# Mutating a minibinder against a DUF3293 domain-containing protein

The target is a DUF3293 domain-containing protein from Oxalobacteraceae.

Target sequence: MKALTISFTDYAELTAQQRAVCRATMFTVHAPRRLRLQAGVRNSDLTQLLRTHNAITAVVVTAYNPAGQKLPATKNKARHAALAVAIKRLKLAALPAEREGCNDASDEAYLVLNISGAQAEGLLTEFDQHALLWCNQSSAPELMLHPLMRLQGR

Starting binder: SLTGDVLAALDYLLTKLGELAGMVAAGILVKEAKKQMRKIIKLYEKIVKMLPKSMRPEARRKLAPYKKVVA

Folding the sequences together gives this model.
């Protein structure tokens, strides 16, 4: 039984270097054309995509590998399905996406359209993710961090 | 805001304590669950000190049941 190997103390002890890794992460959204997104980098195709979907805001979020702990593929697939259920419960539309993983691996994700900040934080905490990518029409995407990550260094 | 961030972090820790307390009540991995709960309780108490003094009693009240589980 390995359910207790994910620990809050591991979360609270993350380094600034691990935050930088989160910031450098690439995300891909599957629209008519694949869009590659990164925090701090403007993307006019993202603006156009959001406009096409009448979306003011969006997030890219994954349920894979909670707290950075690698899980077997079957568990990650089940978590991705659970994320889809959570999005449907919020009555929000989503497009398929990916978070860049190690080597050629990628983590299944969703671009969730017209989600509020509170709803996005809810997904972060429900699925124990360090960060998600917060998107809007008027600025570069930015990271939204897990509450514990926001307190580090204070 | 800093206060908002602190409250969000405390709520997250309470959710995790609730999950672990459920394991203890079910007799599942009780020793390990209590060990993790004690770690989370210590972190919670540290973070409470970042709240304005007027908000600390309510935050500590929310923690109290979990302290009883690990006692």
């Amino acid at each position: 039984m390995k359910a207790l190997t994910i620990s809050f103390t591991d979360y609270a002890e993350l380094t600034a270097q691990q935050r930088a890794v989160c910031r450098a992460t690439m995300f891909t959204v599957h629209a008519p054309r694949r869009l590659r997104l990164q925090a701090g980098v403007r993307n006019s195709d993202l603006t156009q995509l959001l406009r096409t979907h009448n979306a003011i805001t969006a997030v890219v979020v994954t349920a894979y590998n909670p707290a950075g702990q690698k899980l077997p593929a079957t568990k990650n697939k089940a978590r991705h399905a659970a994320l889809a259920v959570a999005i449907k419960r919020l009555k929000l539309a989503a497009l398929p996406a990916e978070r860049e993983g190690c080597n050629d691996a990628s983590d299944e994700a969703y671009l969730v359209l017209n989600i509020s900040g509170a709803q996005a934080e809810g997904l972060l905490t429900e699925f124990d993710q360090h960060a998600l990518l917060w998107c809007n029409q008027s600025s570069a995407p930015e990271l939204m961090l897990h509450p514990l990550m926001r307190l580090q260094g204070r | 805001s800093l206060t908002g961030d602190v409250l969000a972090a405390l709520d997250y820790l309470l959710t995790k304590l609730g999950e672990l307390a459920g394991m203890v009540a079910a007799g599942i991995l009780v020793k390990e669950a209590k060990k993790q709960m004690r770690k989370i309780i210590k972190l919670y108490e540290k973070i409470v000190k970042m709240l304005p003094k007027s908000m600390r009693p309510e935050a500590r009240r929310k923690l109290a049941p979990y302290k009883k589980v690990v006692a």

All structures and outcomes here are computed, and none has been confirmed by experiment.

## Trial 1: L2F and A33R

L2F in helix 1 and A33R in helix 2 leave the ranking essentially unchanged, so the starting binder remains the working design. The binder's Leu2 rests against target Arg154, whereas Phe2 finds no lasting partner. Arg33 only grazes the target, as alanine does. The binder shifts, gaining contact with target Leu148 and shedding some with Phe8 and Leu4, changes that may offset one another.

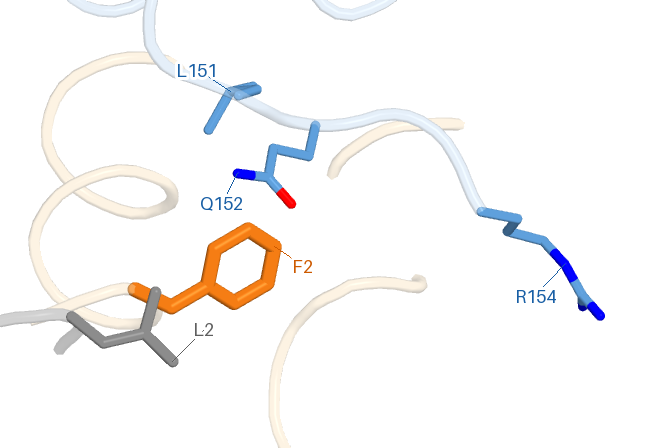
L2F near target Leu151, Gln152 and Arg154, with the old side chain in gray, the new in orange and target residues in blue. The close-ups each come from a single predicted structure, whose polar contacts are dashed; the description keeps to bonds found in a majority of the models.

## Trial 2: A9L and K16R

A9L and K16R, both in helix 1, are predicted to weaken binding greatly. In the working design, Ala9 fits against target Pro147 and Leu151, while Lys16 lies along target Phe8 and forms a salt bridge with Asp128. The variant has no reliable placement on the target. Leucine may be too large for alanine's space, though arginine could also disturb the charge pair.

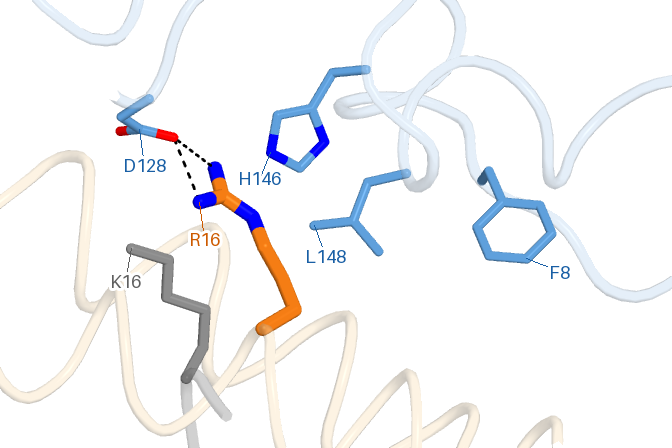
K16R beside target Phe8, Asp128, His146 and Leu148.

## Trial 3: A9Q and K16E

With A9Q and K16E at the same sites, the binder ranks far worse, and its position becomes uncertain. Glutamate puts a negative charge where lysine pairs with target Asp128, and glutamine brings a larger, polar group to a snug nonpolar contact. Either could account for the loss.

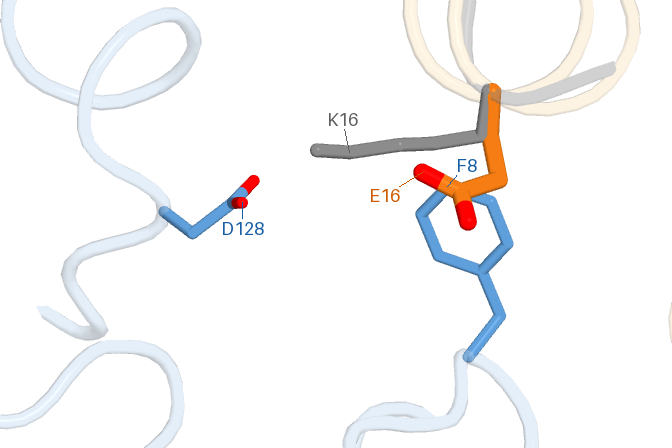
K16E superimposed on the working design's pose, near target Phe8 and Asp128.

## Trial 4: G4E and L29D

G4E in helix 1 and L29D in the following loop come out ahead in the prediction, and both enter the working design. Binder position 4 has no stable contact before or after, and Asp29 lies against target Leu4 as leucine did. The binder's Leu43 gains target Thr9, while its Leu13, Lys16 and Ile40 lose their packing with target Phe8. These contacts do not readily explain the gain.

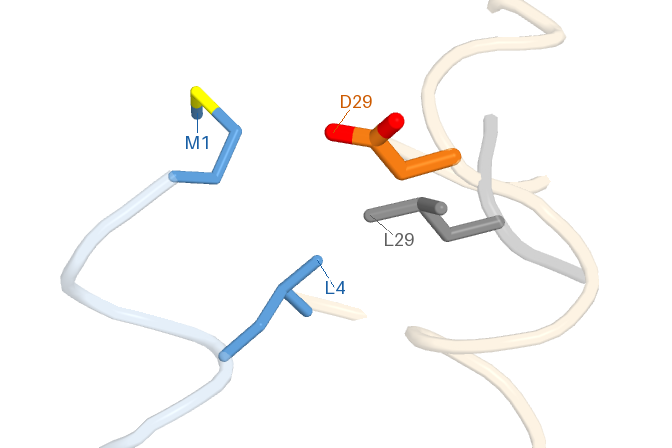
L29D beside target Met1 and Leu4.

## Trial 5: A33N and I40V

A33N and I40V in helix 2 make no appreciable difference to the ranking and are not kept. The binder's Asn33 gives up alanine's faint contact with target Leu4. Shortening Ile40 to valine moves its contact from target Thr9 to Phe8, and binder Leu43 also leaves Thr9. The exchange appears roughly even.

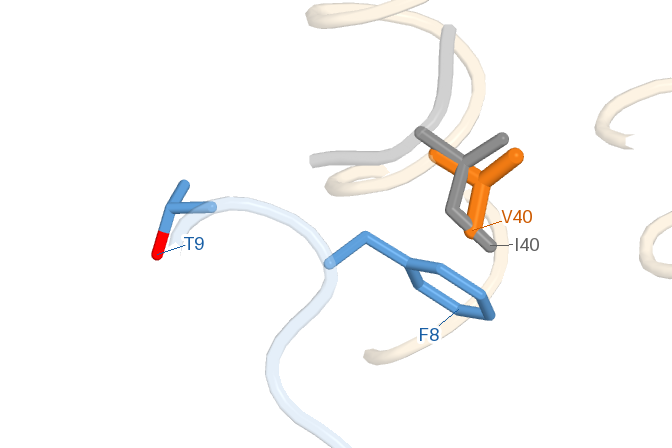
I40V beside target Phe8 and Thr9.

## Trial 6: E32A and L43I

E32A and L43I, also in helix 2, produce a predicted loss. The binder's Glu32 leans on target Leu4, which alanine scarcely reaches. Ile43 preserves the contact with target Thr9, and binder Met50 gains target Leu151. Reduced packing at position 32 is a possible cause, as is isoleucine's branching near the backbone, which suits a helix less well.

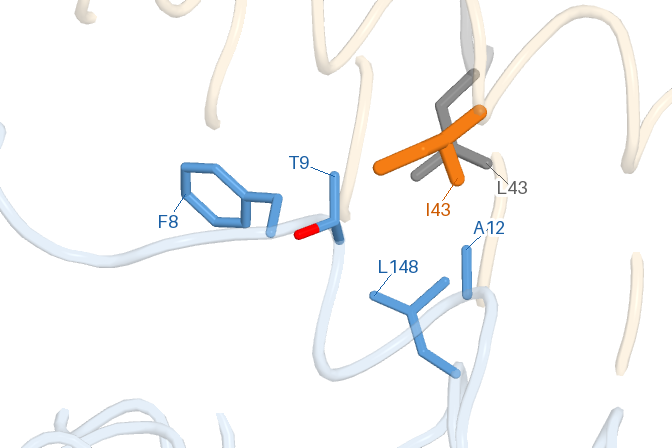
L43I near target Phe8, Thr9, Ala12 and Leu148.

## Trial 7: L2F, D5P, Q36K and M55E

Combining L2F, D5P, Q36K and M55E puts the binder far behind in the prediction, with no dependable bound arrangement. In helix 1, Asp5 forms a salt bridge with target Arg150; proline removes the charge and can distort a helix. That makes D5P the leading suspect, since L2F is tolerated in trial 1, Gln36 in helix 2 only skims the target, and Met55 in helix 3 has no regular contact.

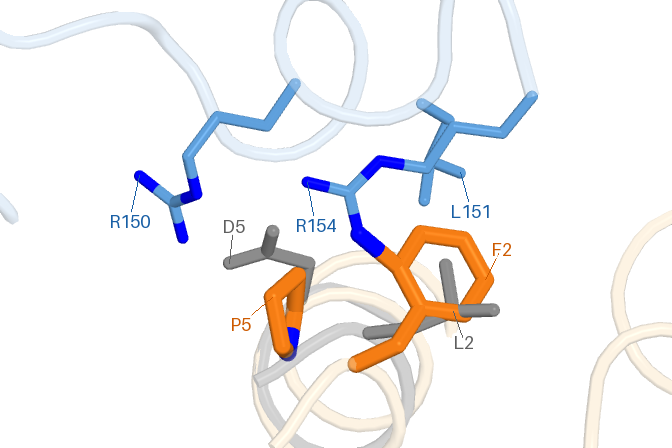
D5P and L2F near target Arg150, Leu151 and Arg154.

## Trial 8: D5E and Y12S

D5E and Y12S in helix 1 bring a large predicted loss. The binder's Tyr12 nestles among target Phe8, Thr125, His146 and Leu148 and hydrogen-bonds to Asp128. Serine keeps a hydroxyl but lacks the ring's reach and surface, which probably matters more than lengthening the acid at position 5. The variant's placement is too uncertain to confirm this.

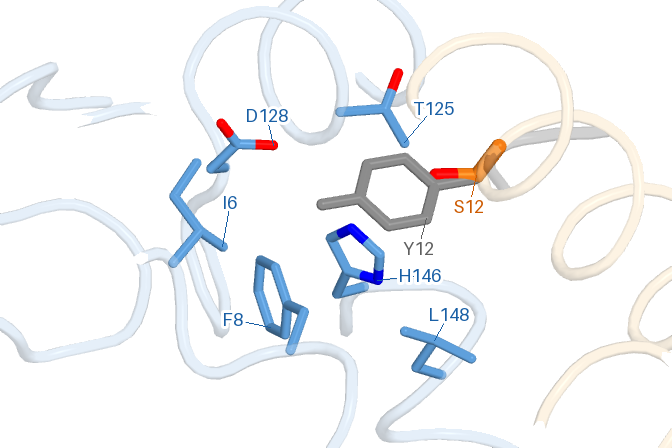
Y12S overlaid on the working design's pose, among target Phe8, Thr125, Asp128, His146 and Leu148.

## Trial 9: D5I, A8W, Y12M and D29I

The variant carrying D5I, A8W, Y12M and D29I ranks far worse and yields no convincing complex. Helix 1 loses both the acid facing target Arg150 and the tyrosine bonded to target Asp128. Tryptophan may also crowd target Pro147, where the binder's small Ala8 sits. These effects cannot be separated from that of the loop mutation.

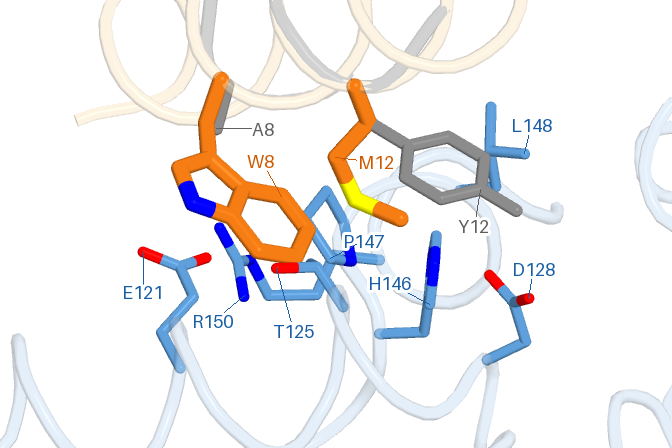
Y12M and A8W overlaid on the working design's pose, near target Asp128, His146, Pro147 and Leu148.

## Trial 10: D5M and K39I

D5M and K39I are predicted to weaken binding sharply. The binder's Met5 still lies against target Arg150 but cannot form a salt bridge. Position 39 in helix 2 just brushes target Thr9 with either side chain. Elsewhere, binder Lys16 regains target Phe8, while binder Leu43 and Met50 lose contacts. The result suggests that position 5 needs charge as well as packing, although K39I may contribute.

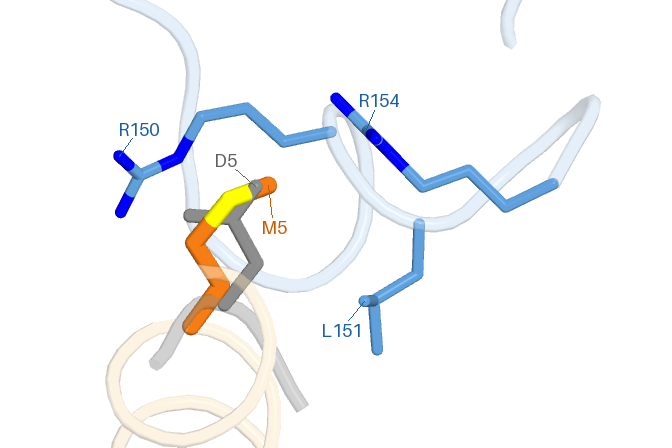
D5M beside target Arg150, Leu151 and Arg154.

## Trial 11: L2A and L13Q

L2A and L13Q in helix 1 rank far worse, leaving the binding geometry unresolved. Alanine trims the side chain that meets target Arg154. The binder's Leu13 has only a light contact with target Leu148, but polar glutamine may be costly near that nonpolar surface or may unsettle the binder's own packing.

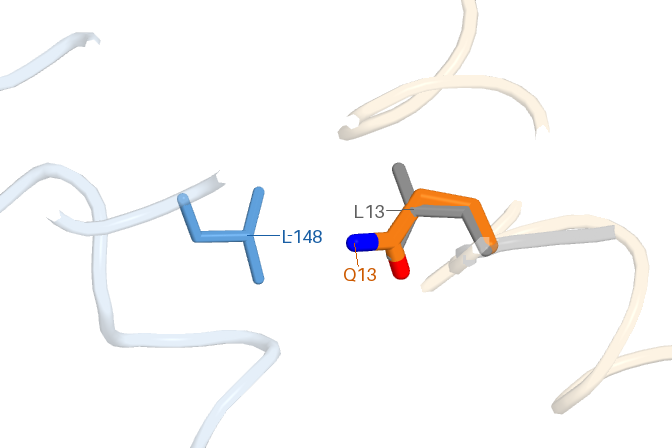
L13Q superimposed on the working design's pose, near target Leu148.

## Trial 12: V6L and Y12G

For V6L and Y12G in helix 1, the predicted loss is large, and no trustworthy pose emerges. The binder's Val6 is only marginally in contact with target Leu151, so Y12G is the likelier cause. Glycine removes the ring's packing and the hydrogen bond to target Asp128, and it tends to loosen helices.

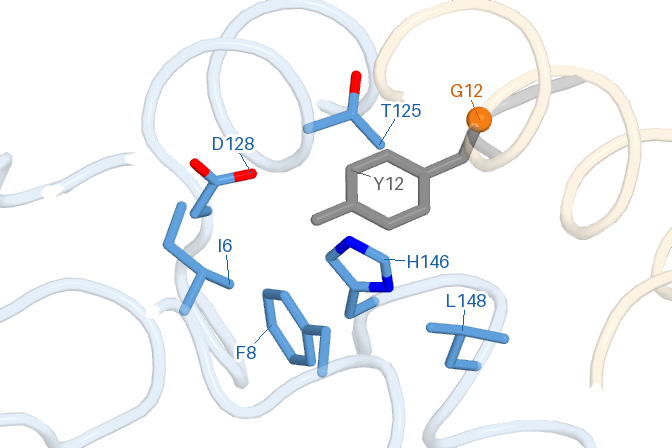
Y12G overlaid on the working design's pose, among target Phe8, Thr125, Asp128, His146 and Leu148.

## Trial 13: L13V, E32Q, I47Y and M50R

L13V, E32Q, I47Y and M50R finish about level with the working design and are not adopted. In helix 2, Tyr47 keeps isoleucine's contact with target Leu151 and adds Leu148. Arg50 replaces methionine's packing against target Arg154 with a hydrogen bond to its backbone, and binder Lys39 pairs with target Asp10. Val13 keeps leucine's light contact, but Gln32 loses target Leu4. New contacts evidently need not improve the ranking.

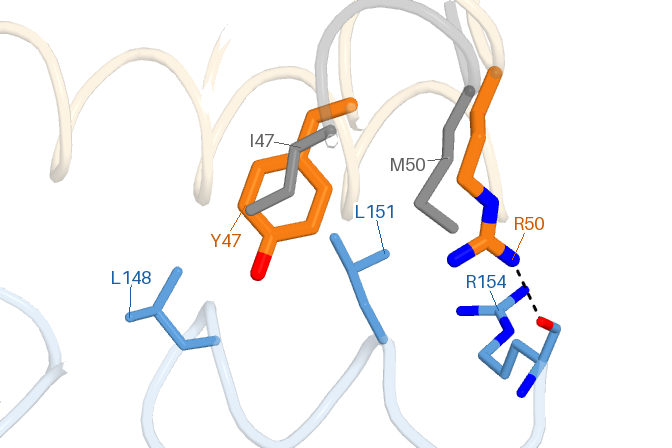
I47Y and M50R beside target Leu148, Leu151 and Arg154.

## Trial 14: K16L and L43F

K16L and L43F come out far behind in the prediction. The binder's Leu16 cannot maintain the salt bridge to target Asp128. Position 43 switches from target Thr9 to Phe8, which gains contact with binder Leu13 and Ile40 but loses Tyr12. The added nonpolar packing apparently fails to repay the lost charge pair and tyrosine contact.

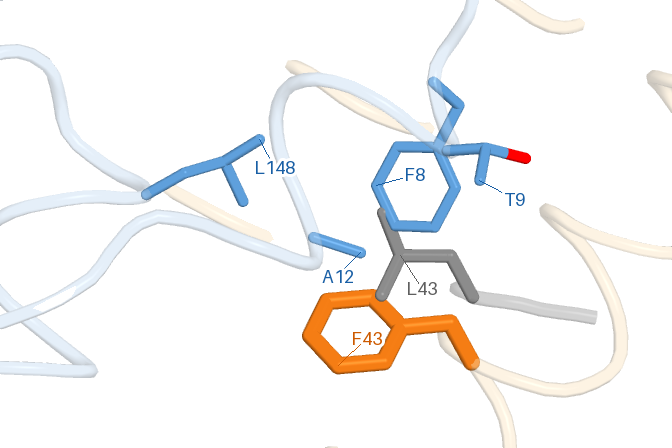
L43F near target Phe8, Thr9, Ala12 and Leu148.

## Trial 15: A26D and M50K

A26D in helix 1 and M50K in helix 2 are predicted to strengthen binding and join the working design. Neither residue at position 26 holds a target contact. The binder's Lys50 trades methionine's packing for a hydrogen bond to the backbone of target Arg154, while binder Leu43 loses target Thr9. Lysine's flexible amine plausibly suits this end of the target chain, but arginine bonds similarly in trial 13 without a net gain, so the credit is uncertain.

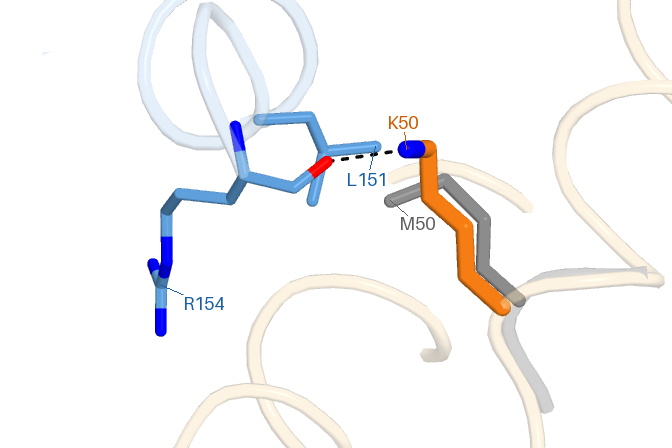
M50K beside target Leu151 and Arg154.

## Trial 16: A9F and L20N

Introducing A9F and L20N into helix 1 causes a large predicted loss, with no well-defined complex. The binder's Leu20 hardly reaches target Thr5, whereas Ala9 sits close against target Pro147 and Leu151. Phenylalanine probably overfills that space, consistent with the leucine and glutamine variants.

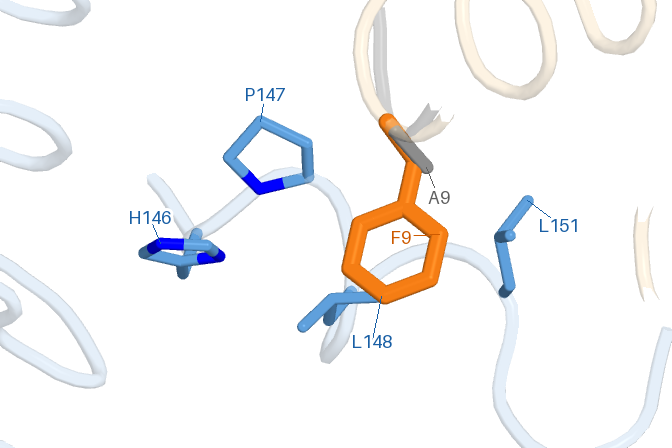
A9F overlaid on the working design's pose, near target His146, Pro147, Leu148 and Leu151.

## Trial 17: K16Q and L43N

K16Q with L43N ranks worse. The binder's Lys16 contacts target Phe8 and pairs with Asp128, but neutral glutamine merely grazes target Ser7. Position 43 swaps a faint contact with target Leu148 for one with Thr9. The missing salt bridge seems the simplest explanation.

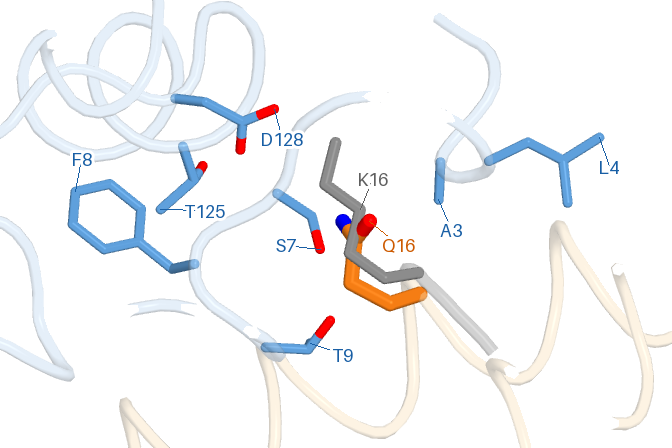
K16Q near target Ser7, Phe8, Thr125 and Asp128.

## Trial 18: V6A, D11K, T15H and A64R

V6A, D11K and T15H in helix 1, with A64R in helix 3, give a predicted gain and are all carried forward. Ala6 skims target Leu151 as valine did, and the other sites have no persistent contact before or after. However, binder Asp5 now reaches target Leu151, and binder Lys39 forms a salt bridge with target Asp10. The benefit may be indirect, through closer seating or added positive charge.

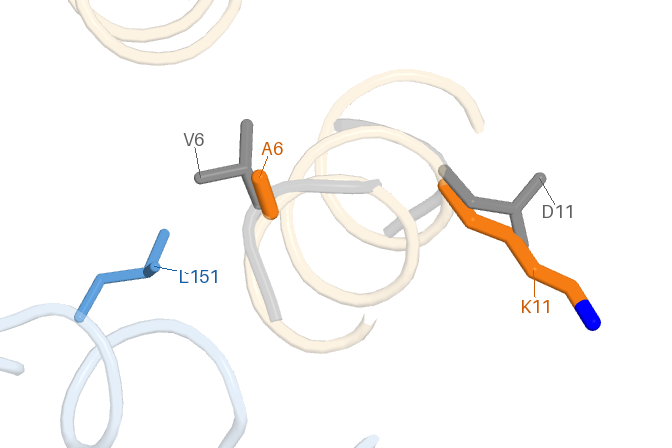
V6A and D11K shown with target Leu151.

## Trial 19: D5E, Y12M, K16T and I47W

Together, D5E, Y12M, K16T and I47W rank far worse, and the binder cannot be placed reliably. The mutations remove Tyr12 and Lys16, both partners of target Asp128, which is a likely cause. They also lengthen Asp5, now paired with target Arg150 and Arg154, and enlarge Ile47 beside target Leu151.

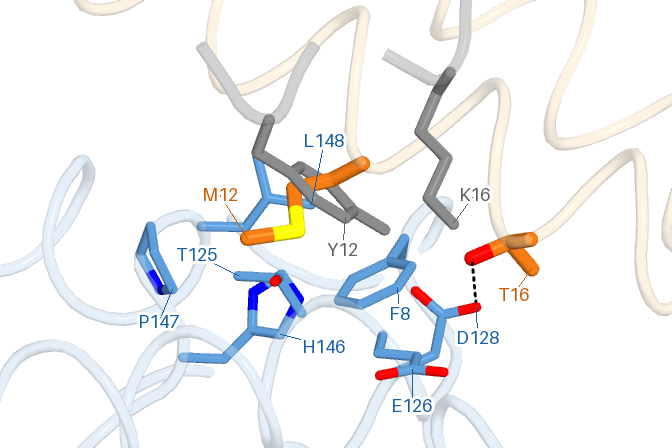
Y12M and K16T near target Phe8, Thr125, Asp128, His146 and Leu148.

## The final design

The best design comes from trial 18 and carries G4E, V6A, D11K, T15H, A26D, L29D, M50K and A64R. It ranks far better than the starting binder, and its interface is predicted with confidence.

Final binder: SLTEDALAALKYLLHKLGELAGMVADGIDVKEAKKQMRKIIKLYEKIVKKLPKSMRPEARRKLRPYKKVVA

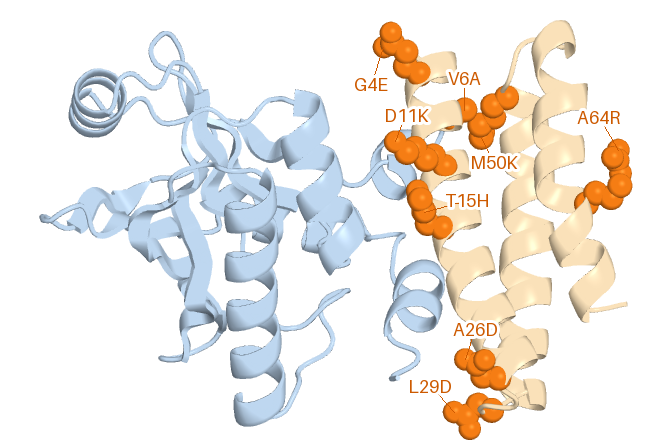
The final complex, with the target pale blue, the binder pale orange and side chains that differ from the start as orange spheres.

## What this target wants from a binder

The predictions favor preserving one face of binder helix 1. Tyr12 supplies a ring for target Phe8, Thr125, His146 and Leu148, and a hydroxyl for Asp128. On either side, binder Asp5 offers a short acid to target Arg150 and Arg154, and binder Lys16 offers a positive charge to target Asp128. The binder's small Ala8 and Ala9 fit against target Pro147.

Helix 2 adds support through nonpolar packing between Ile47 and target Leu151, a salt bridge from Lys39 to target Asp10, and a hydrogen bond from Lys50 to the backbone of target Arg154. At the edges, binder Leu2 meets target Arg154 and binder Met23 meets target Met1.

The predictions disfavor enlarging the binder's Ala9 or replacing its Asp5, Tyr12 or Lys16, even where charge is conserved. Variants that replace Leu43 or make Leu13 polar also fall behind. Because every trial combines mutations, these preferences are inferences. The predicted gains all come from leaving the central residues intact and changing positions around or away from them, mostly to charged side chains.